# Design review: a nanobody against Probable Fe(2+)-trafficking protein

Target, Probable Fe(2+)-trafficking protein: MTRTVMCRKYQEELPGLERPPYPGAKGQDIFEHISQKAWADWQKHQTMLINEKRLNMMNAEDRKFLQAEMDKFFAGEEYAQAEGYVPPAE

Starting nanobody, numbered sequentially along the chain: QVQLQESGGGLVQPGGSLRLSCAASGFTISDSFMSWVRQAPGEGREWVSSILIKFGLTWYADSVKGRFTIARDNVKNTLYLLMDSLKSDDTAVYYCAKHYFTLGIDNPEYWGQGTQVTVSS

Here is the predicted structure of the unmutated complex.
């Protein structure tokens, strides 16, 4: 049925992405270990970062900043300060 | 299979307006990160505008800010570039591109075939 992964961020089996988000080992790692839910939650957090810091996605340095923040977000415990998020009970 | 098909280009006078369309098939644009990129004769590709469609976030190159608007119609699965106050420097082939997610802007997953925009008096 729906493809699932053991989600690194939430530490449970959850529906995974349909394909790697970008080529290479990093994209494959996300594809294998990051759930749709974690990815969606990152998109919300990314939106907050972009707005708060007025990032320009056409600027390479701003993209590098977001890459670093994404890595921290998916690493779990180290990024537990994400405001307003409550993992689903089931 | 994924396809992007641009249309709406043409010849227009300086100060004029055009609306470019990019009809997408093989995927749903509503969750996509997409861009318009242009290439003038003898020059490299220049990113014009990008949109993170699900969240409605848009970005523009300084050269087009205030004159161009990126938009979408999720029902028609179509991306648009609304171009106003066109200048001769806007003459180029305009491409629609689909990226992986946000961090794949430098490596588009798919490109359209392009539509020619010519601004001349």
């Amino acid at each position: 049925m729906t493809r699932t992964v053991m989600c690194r961020k939430y530490q449970e089996e959850l529906p995974g992405l349909e394909r790697p988000p970008y080529p290479g080992a990093k994209g494959q790692d996300i594809f294998e270990h990051i759930s749709q839910k974690a990815w969606a939650d990152w998109q919300k957090h990314q939106t907050m970062l972009i707005n708060e810091k007025r990032l320009n996605m056409m600027n390479a340095e701003d993209r590098k900043f977001l890459q670093a923040e994404m890595d921290k977000f998916f690493a779990g415990e180290e990024y537990a300060q994400a405001e307003g998020y409550v993992p689903p009970a089931e | 299979q994924v396809q992007l098909q641009e249309s709406g280009g043409g010849l227009v006078q300086p100060g004029g307006s055009l609306r470019l369309s990019c009809a997408a098939s093989g995927f749903t644009i509503s969750d996509s990160f997409m861009s318009w990129v242009r290439q003038a004769p003898g020059e490299g590709r220049e990113w014009v505008s990008s949109i993170l469609i699900k969240f409605g976030l848009t970005w523009y190159a300084d050269s087009v800010k205030g004159r161009f608007t990126i938009a979408r119609d999720n029902v028609k699965n179509t991306l648009y570039l609304l171009m106003d106050s066109l200048k001769s420097d806007d003459t180029a082939v305009y491409y629609c591109a689909k990226h992986y997610f946000t961090l794949g802007i430098d490596n588009p997953e798919y490109w359209g075939q392009g539509t020619q925009v010519t601004v001349s008096s």

All structures and binding effects described here were computed, and none was measured.

## Aromatic side chains of CDR2 and CDR3

Round 1 made Trp59Tyr in the binder's CDR2. The starting design, which served as the current lead, could not be placed reliably on the target, so none of its residues had assignable contacts. In predicted binding, the advantage went to the current lead. The variant's placement was also uncertain. Tyrosine kept an aromatic ring but offered less surface than tryptophan, which may have mattered.

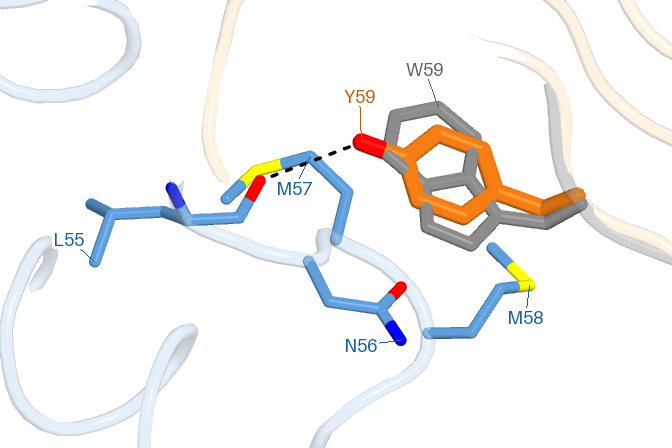
Trp59Tyr, with the old binder laid onto the new pose, showing the old side chain in gray, the new one in orange and target Leu55, Asn56, Met57 and Met58 in blue. Here and below, any dashes link polar atoms that lie close in one sampled model; the text goes by what most predictions agree on, which may be fewer bonds.

Round 2 tested Phe101Arg in CDR3, where the phenylalanine had no established partners. The substitution was predicted to disfavor binding. No dependable pose emerged, so it could only be inferred that a flexible, charged side chain was a poor replacement for a nonpolar ring.

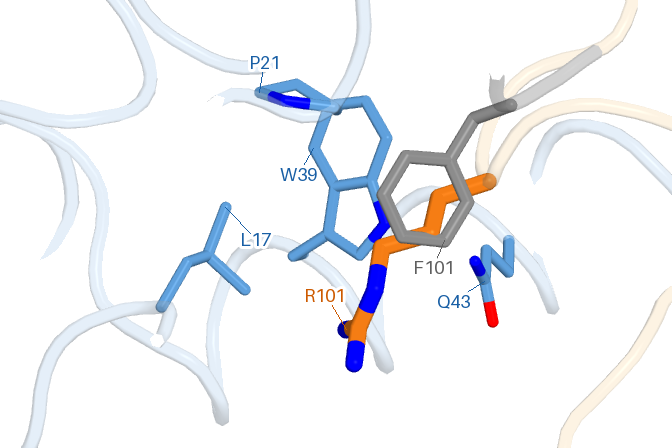
Phe101Arg, shown with target Leu17, Pro21, Trp39 and Gln43.

Round 3 changed the neighboring binder residue, whose contacts were likewise unknown, with Tyr100Arg. The model indicated a weaker interface than the current lead's. The variant did not settle convincingly on the target, leaving open whether the lost ring or the added charge was responsible.

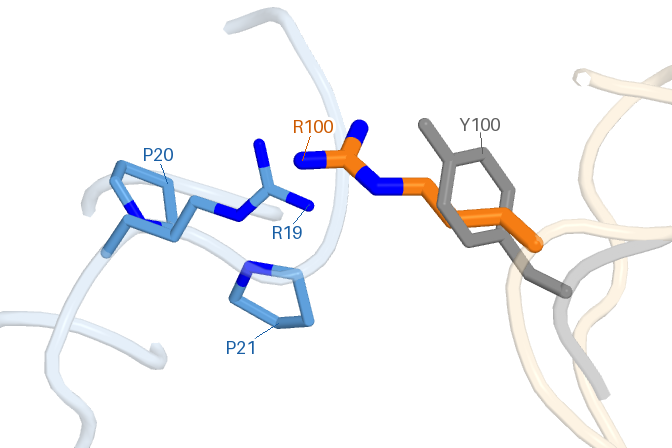
Tyr100Arg, with the old binder laid onto the new pose, beside target Arg19, Pro20 and Pro21.

Round 4 returned to the unplaced CDR2 tryptophan with Trp59Pro. Incorporating it reduced predicted affinity. There were no trustworthy contacts to explain this, although proline both removed the indole ring and restricted the backbone, and either could have been costly.

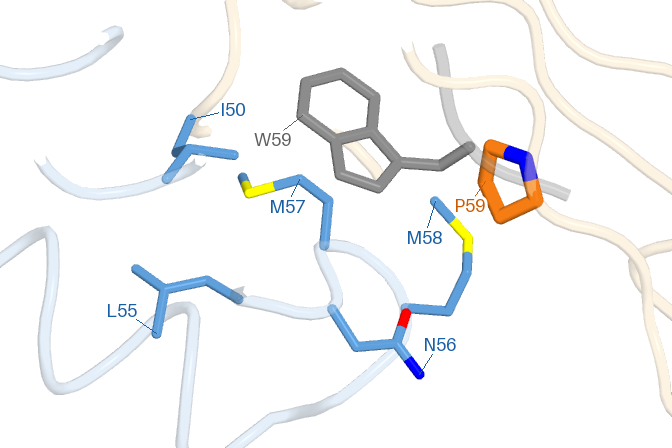
Trp59Pro, shown with target Ile50, Leu55, Asn56, Met57 and Met58.

Round 5 tried Trp59Leu on the same tryptophan. With leucine there, the binder's engagement with the target was expected to be impaired. The pose remained unresolved. Since tyrosine, proline and leucine all fell short, the position appeared to need the broad indole surface, beyond simply being aromatic or hydrophobic.

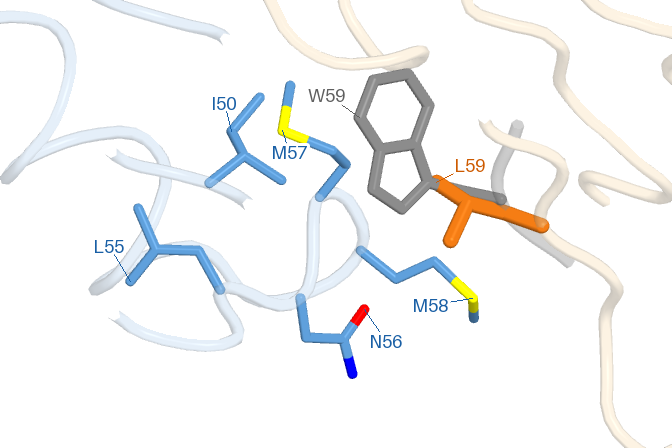
Trp59Leu, shown with target Ile50 and the loop from Leu55 to Met58.

## CDR2 positions 55 and 57 and the base of CDR3

Round 6 made Phe55Tyr, adding a hydroxyl to a CDR2 ring with undetermined contacts. Against the current lead, predicted binding was about a tie, and the substitution was not kept. The variant did adopt a credible pose, with Tyr55 resting against target Thr47. The hydroxyl seemed to be tolerated while adding little.

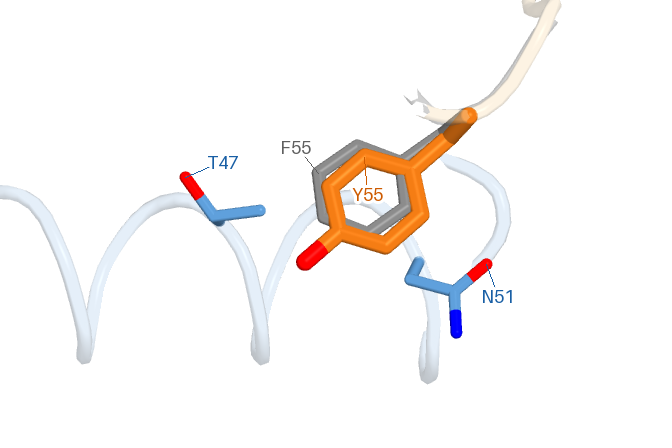
Phe55Tyr, with the old binder laid onto the new pose, beside target Thr47 and Asn51.

Round 7 introduced Leu57Val in CDR2, where the leucine had no known partner. Its computed influence on binding was roughly neutral, and the current lead stayed. Valine could not be located reliably against the target either. The similar outcome suggested that neither aliphatic side chain contributed much more than the other.

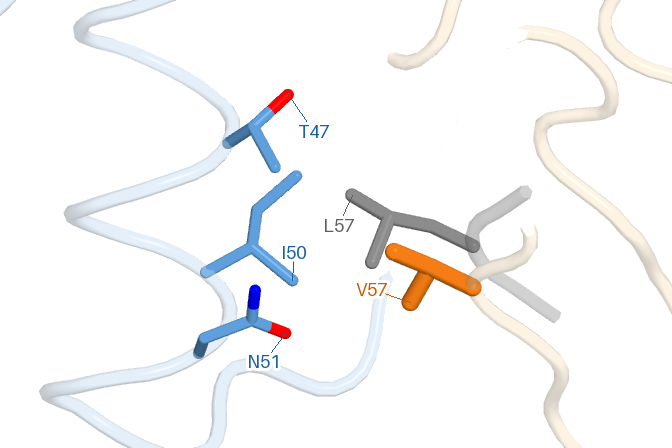
Leu57Val, shown with target Thr47, Ile50 and Asn51.

Round 8 made Lys98Tyr at the base of CDR3, again without known contacts for the original residue. According to the model, it weakened the interface. The variant's uncertain pose offered no explanation. Residues at this position often help support CDR3, so a bulky ring may have disturbed the loop.

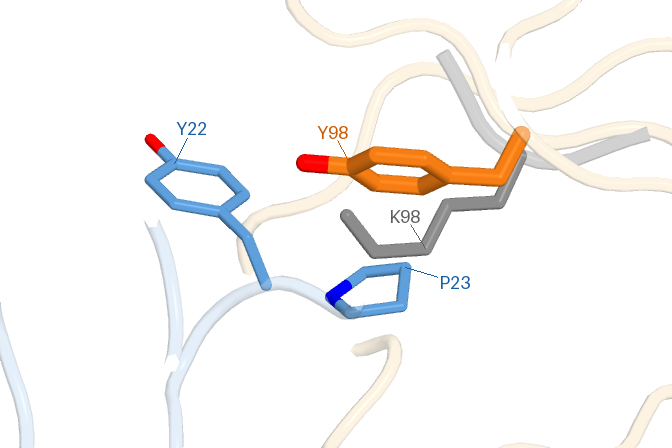
Lys98Tyr, with the old binder laid onto the new pose, beside target Tyr22 and Pro23.

Round 9 revisited the unplaced CDR2 leucine with Leu57Asp. The substitution lowered expected affinity. No reliable contacts appeared, but because valine had been tolerated, a plausible cause was the cost of bringing a carboxylate into a site better suited to nonpolar groups.

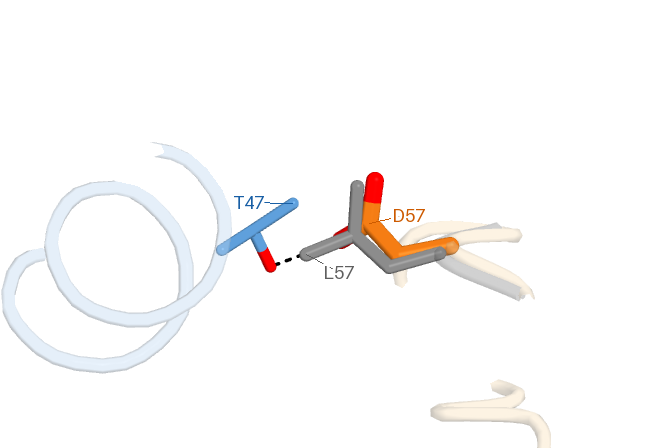
Leu57Asp, with the old binder laid onto the new pose, beside target Thr47.

Round 10 replaced the same leucine through Leu57Phe. The binder's engagement with the target was predicted to be enhanced, and this variant became the current lead. It had a well-defined pose, with Phe57 lying against Thr47, Ile50 and Asn51 on a target helix. A broad, flat ring probably covered this surface more fully than leucine or valine could, without the penalty of stripping water from aspartate.

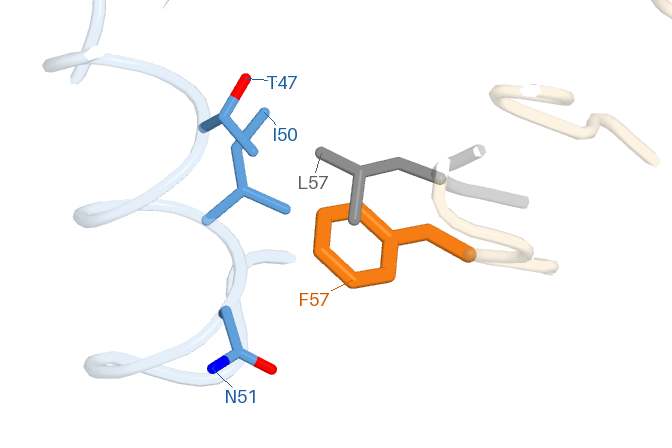
Leu57Phe, shown with target Thr47, Ile50 and Asn51.

## The target loop at Tyr22 and Pro23

Round 11 applied Tyr100Arg to the current lead, which now carried Leu57Phe. In this design the binder's Tyr100 sat against target Tyr22 and Pro23. The substitution was computed to disfavor binding strongly, and the variant no longer had a dependable pose. Aromatic rings pair well with both proline and tyrosine, and arginine probably could not reproduce that fit. The direction agreed with round 3.

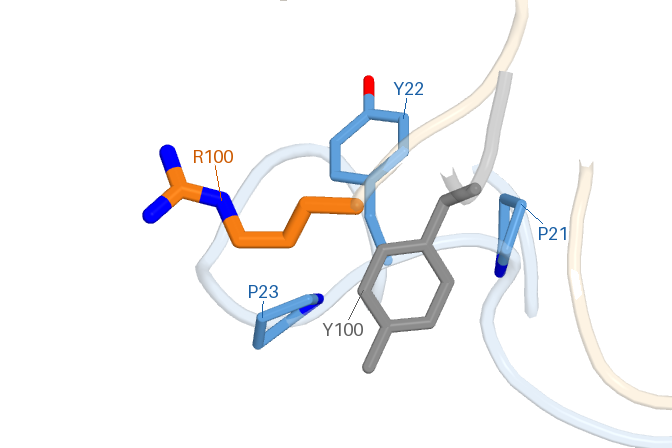
Tyr100Arg, shown with target Pro21, Tyr22 and Pro23.

Round 12 tested Tyr100Thr at the same contact with target Tyr22 and Pro23. The model pointed to a weaker interface, so tyrosine stayed. The variant's position on the target was uncertain. Threonine retained a hydroxyl but lacked the ring and its reach, which supported the inference that the ring was what this loop favored.

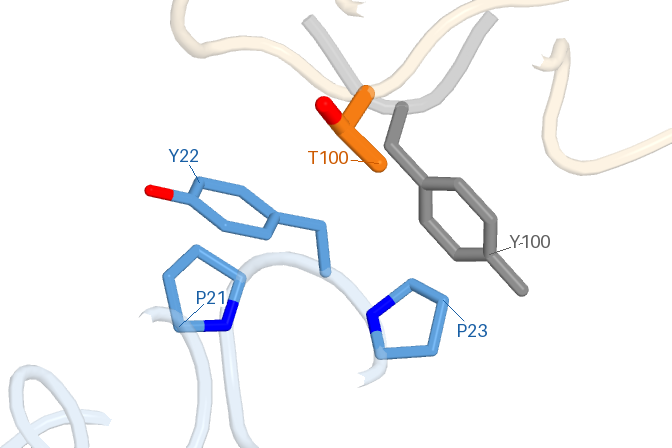
Tyr100Thr, shown with target Pro21, Tyr22 and Pro23.

## CDR2 against target Thr47 and Met58

Round 13 made Phe55His, changing a binder ring that leaned on target Thr47. The comparison of predicted binding favored the current lead by a wide margin. The histidine variant could not be positioned with confidence. Tyrosine had been tolerated here, albeit in the starting design, so the likely problem was histidine's smaller, more polar ring, a poorer match for the threonine's methyl group.

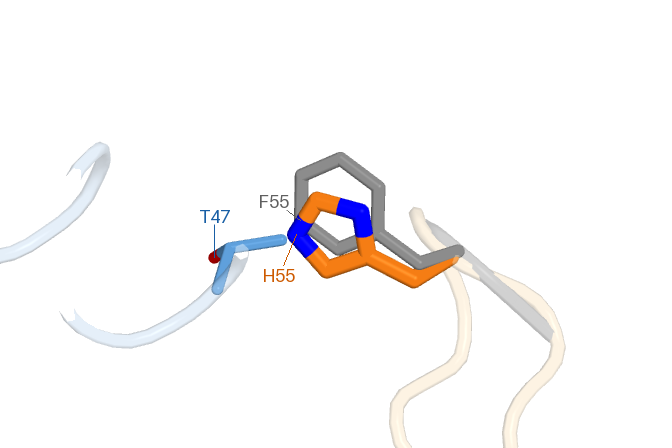
Phe55His, with the variant laid onto the earlier design's pose, beside target Thr47.

Round 14 introduced Ser50Asp where the binder's serine touched target Met58. Incorporating it sharply reduced predicted affinity, and it was dropped. The pose also became unreliable. Aspartate would have put a larger, charged group beside a nonpolar methionine, probably with limited room or access to water, but this one substitution could not separate size from charge.

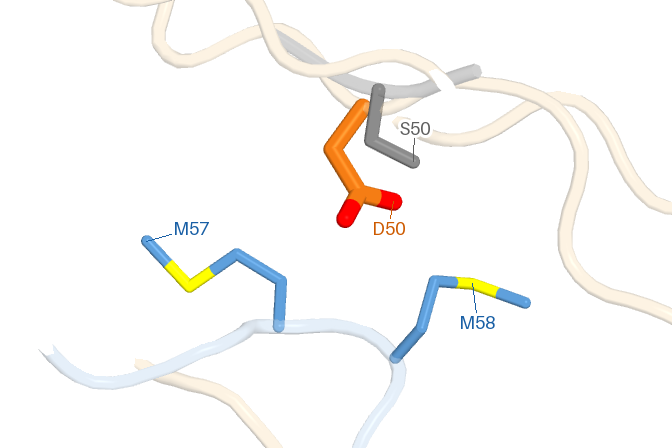
Ser50Asp, shown with target Met57 and Met58.

## The middle of CDR3

Round 15 made Thr102Val, replacing a binder threonine that formed a hydrogen bond with target Gln46. With valine, modelled engagement with the target was greatly enhanced, and Leu57Phe+Thr102Val became the current lead. The hydrogen bond was gone, and Val102 nestled among target Gln46, Ile50 and Met57. Valine has nearly the shape of threonine, with a methyl in place of the hydroxyl, so the result suggested that nonpolar packing was worth more in this largely hydrophobic spot than the hydrogen bond had been.

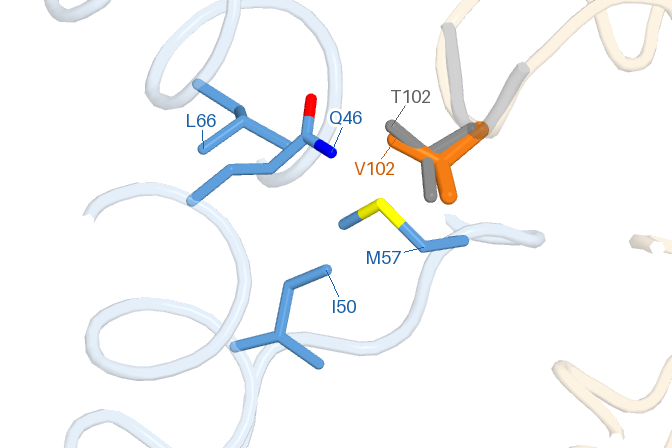
Thr102Val, shown with target Gln46, Ile50, Met57 and Leu66.

Round 16 added Gly104Ser at a binder glycine that made no consistent contact with the target. In predicted binding, the advantage went to the variant, which became the current lead. Ser104 only grazed target Tyr22, while the binder's Phe101 gained a contact with target Met70. The serine's own contact hardly explained the gain. Replacing a flexible glycine may instead have steadied CDR3 and seated its neighbors better.

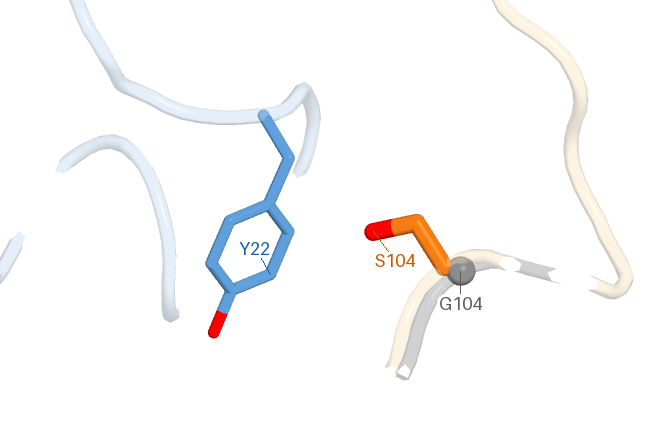
Gly104Ser, shown with target Tyr22.

## The interface as a whole

The highest-ranked design carried Leu57Phe+Thr102Val+Gly104Ser: QVQLQESGGGLVQPGGSLRLSCAASGFTISDSFMSWVRQAPGEGREWVSSILIKFGFTWYADSVKGRFTIARDNVKNTLYLLMDSLKSDDTAVYYCAKHYFVLSIDNPEYWGQGTQVTVSS

Its predicted binding was far better than that of the starting design, and its interface was modelled with moderate confidence.

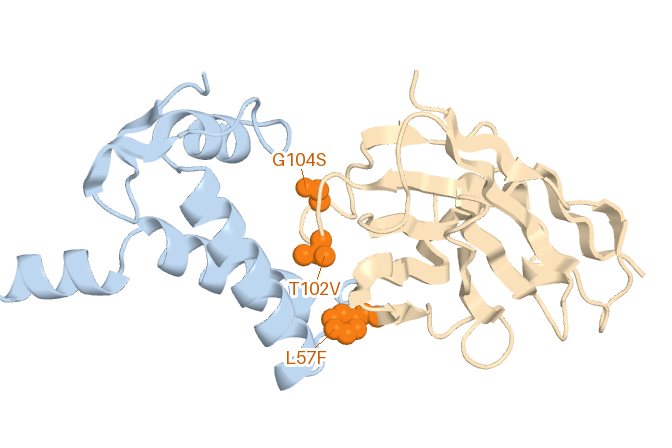
The whole final complex, with the target in pale blue, the binder in pale orange and the side chains that differ from the start as orange spheres.

In CDR2, the predictions favored large aromatic side chains against the target's helix and adjoining loop. Binder position 57 did best with phenylalanine over target Thr47, Ile50 and Asn51, while position 55 accepted phenylalanine or tyrosine beside Thr47. Position 59 favored tryptophan, which in the final model covered target Ile50, Asn56, Met57 and Met58 and formed a hydrogen bond to the backbone of Leu55. The binder's small, neutral Ser50 sat beside target Met58.

In CDR3, they favored tyrosine at 100 against target Tyr22 and Pro23, phenylalanine at 101 against target Tyr22, Trp39 and Met70, and a compact, nonpolar valine at 102 against target Gln46, Ile50 and Met57. Serine was preferred to glycine at 104, perhaps for loop shape. The binder's Leu103 met target Arg63, Leu66, Gln67 and Met70, and its Ile105 met target Met58 and Arg63, although neither position was varied.

The predictions argued against aspartate at binder positions 50 and 57, arginine at 100 and 101, histidine at 55, tyrosine at 98, and smaller side chains at 59 or 100. Overall, they favored an uncharged binding face of broad aromatic rings and closely fitting aliphatic side chains.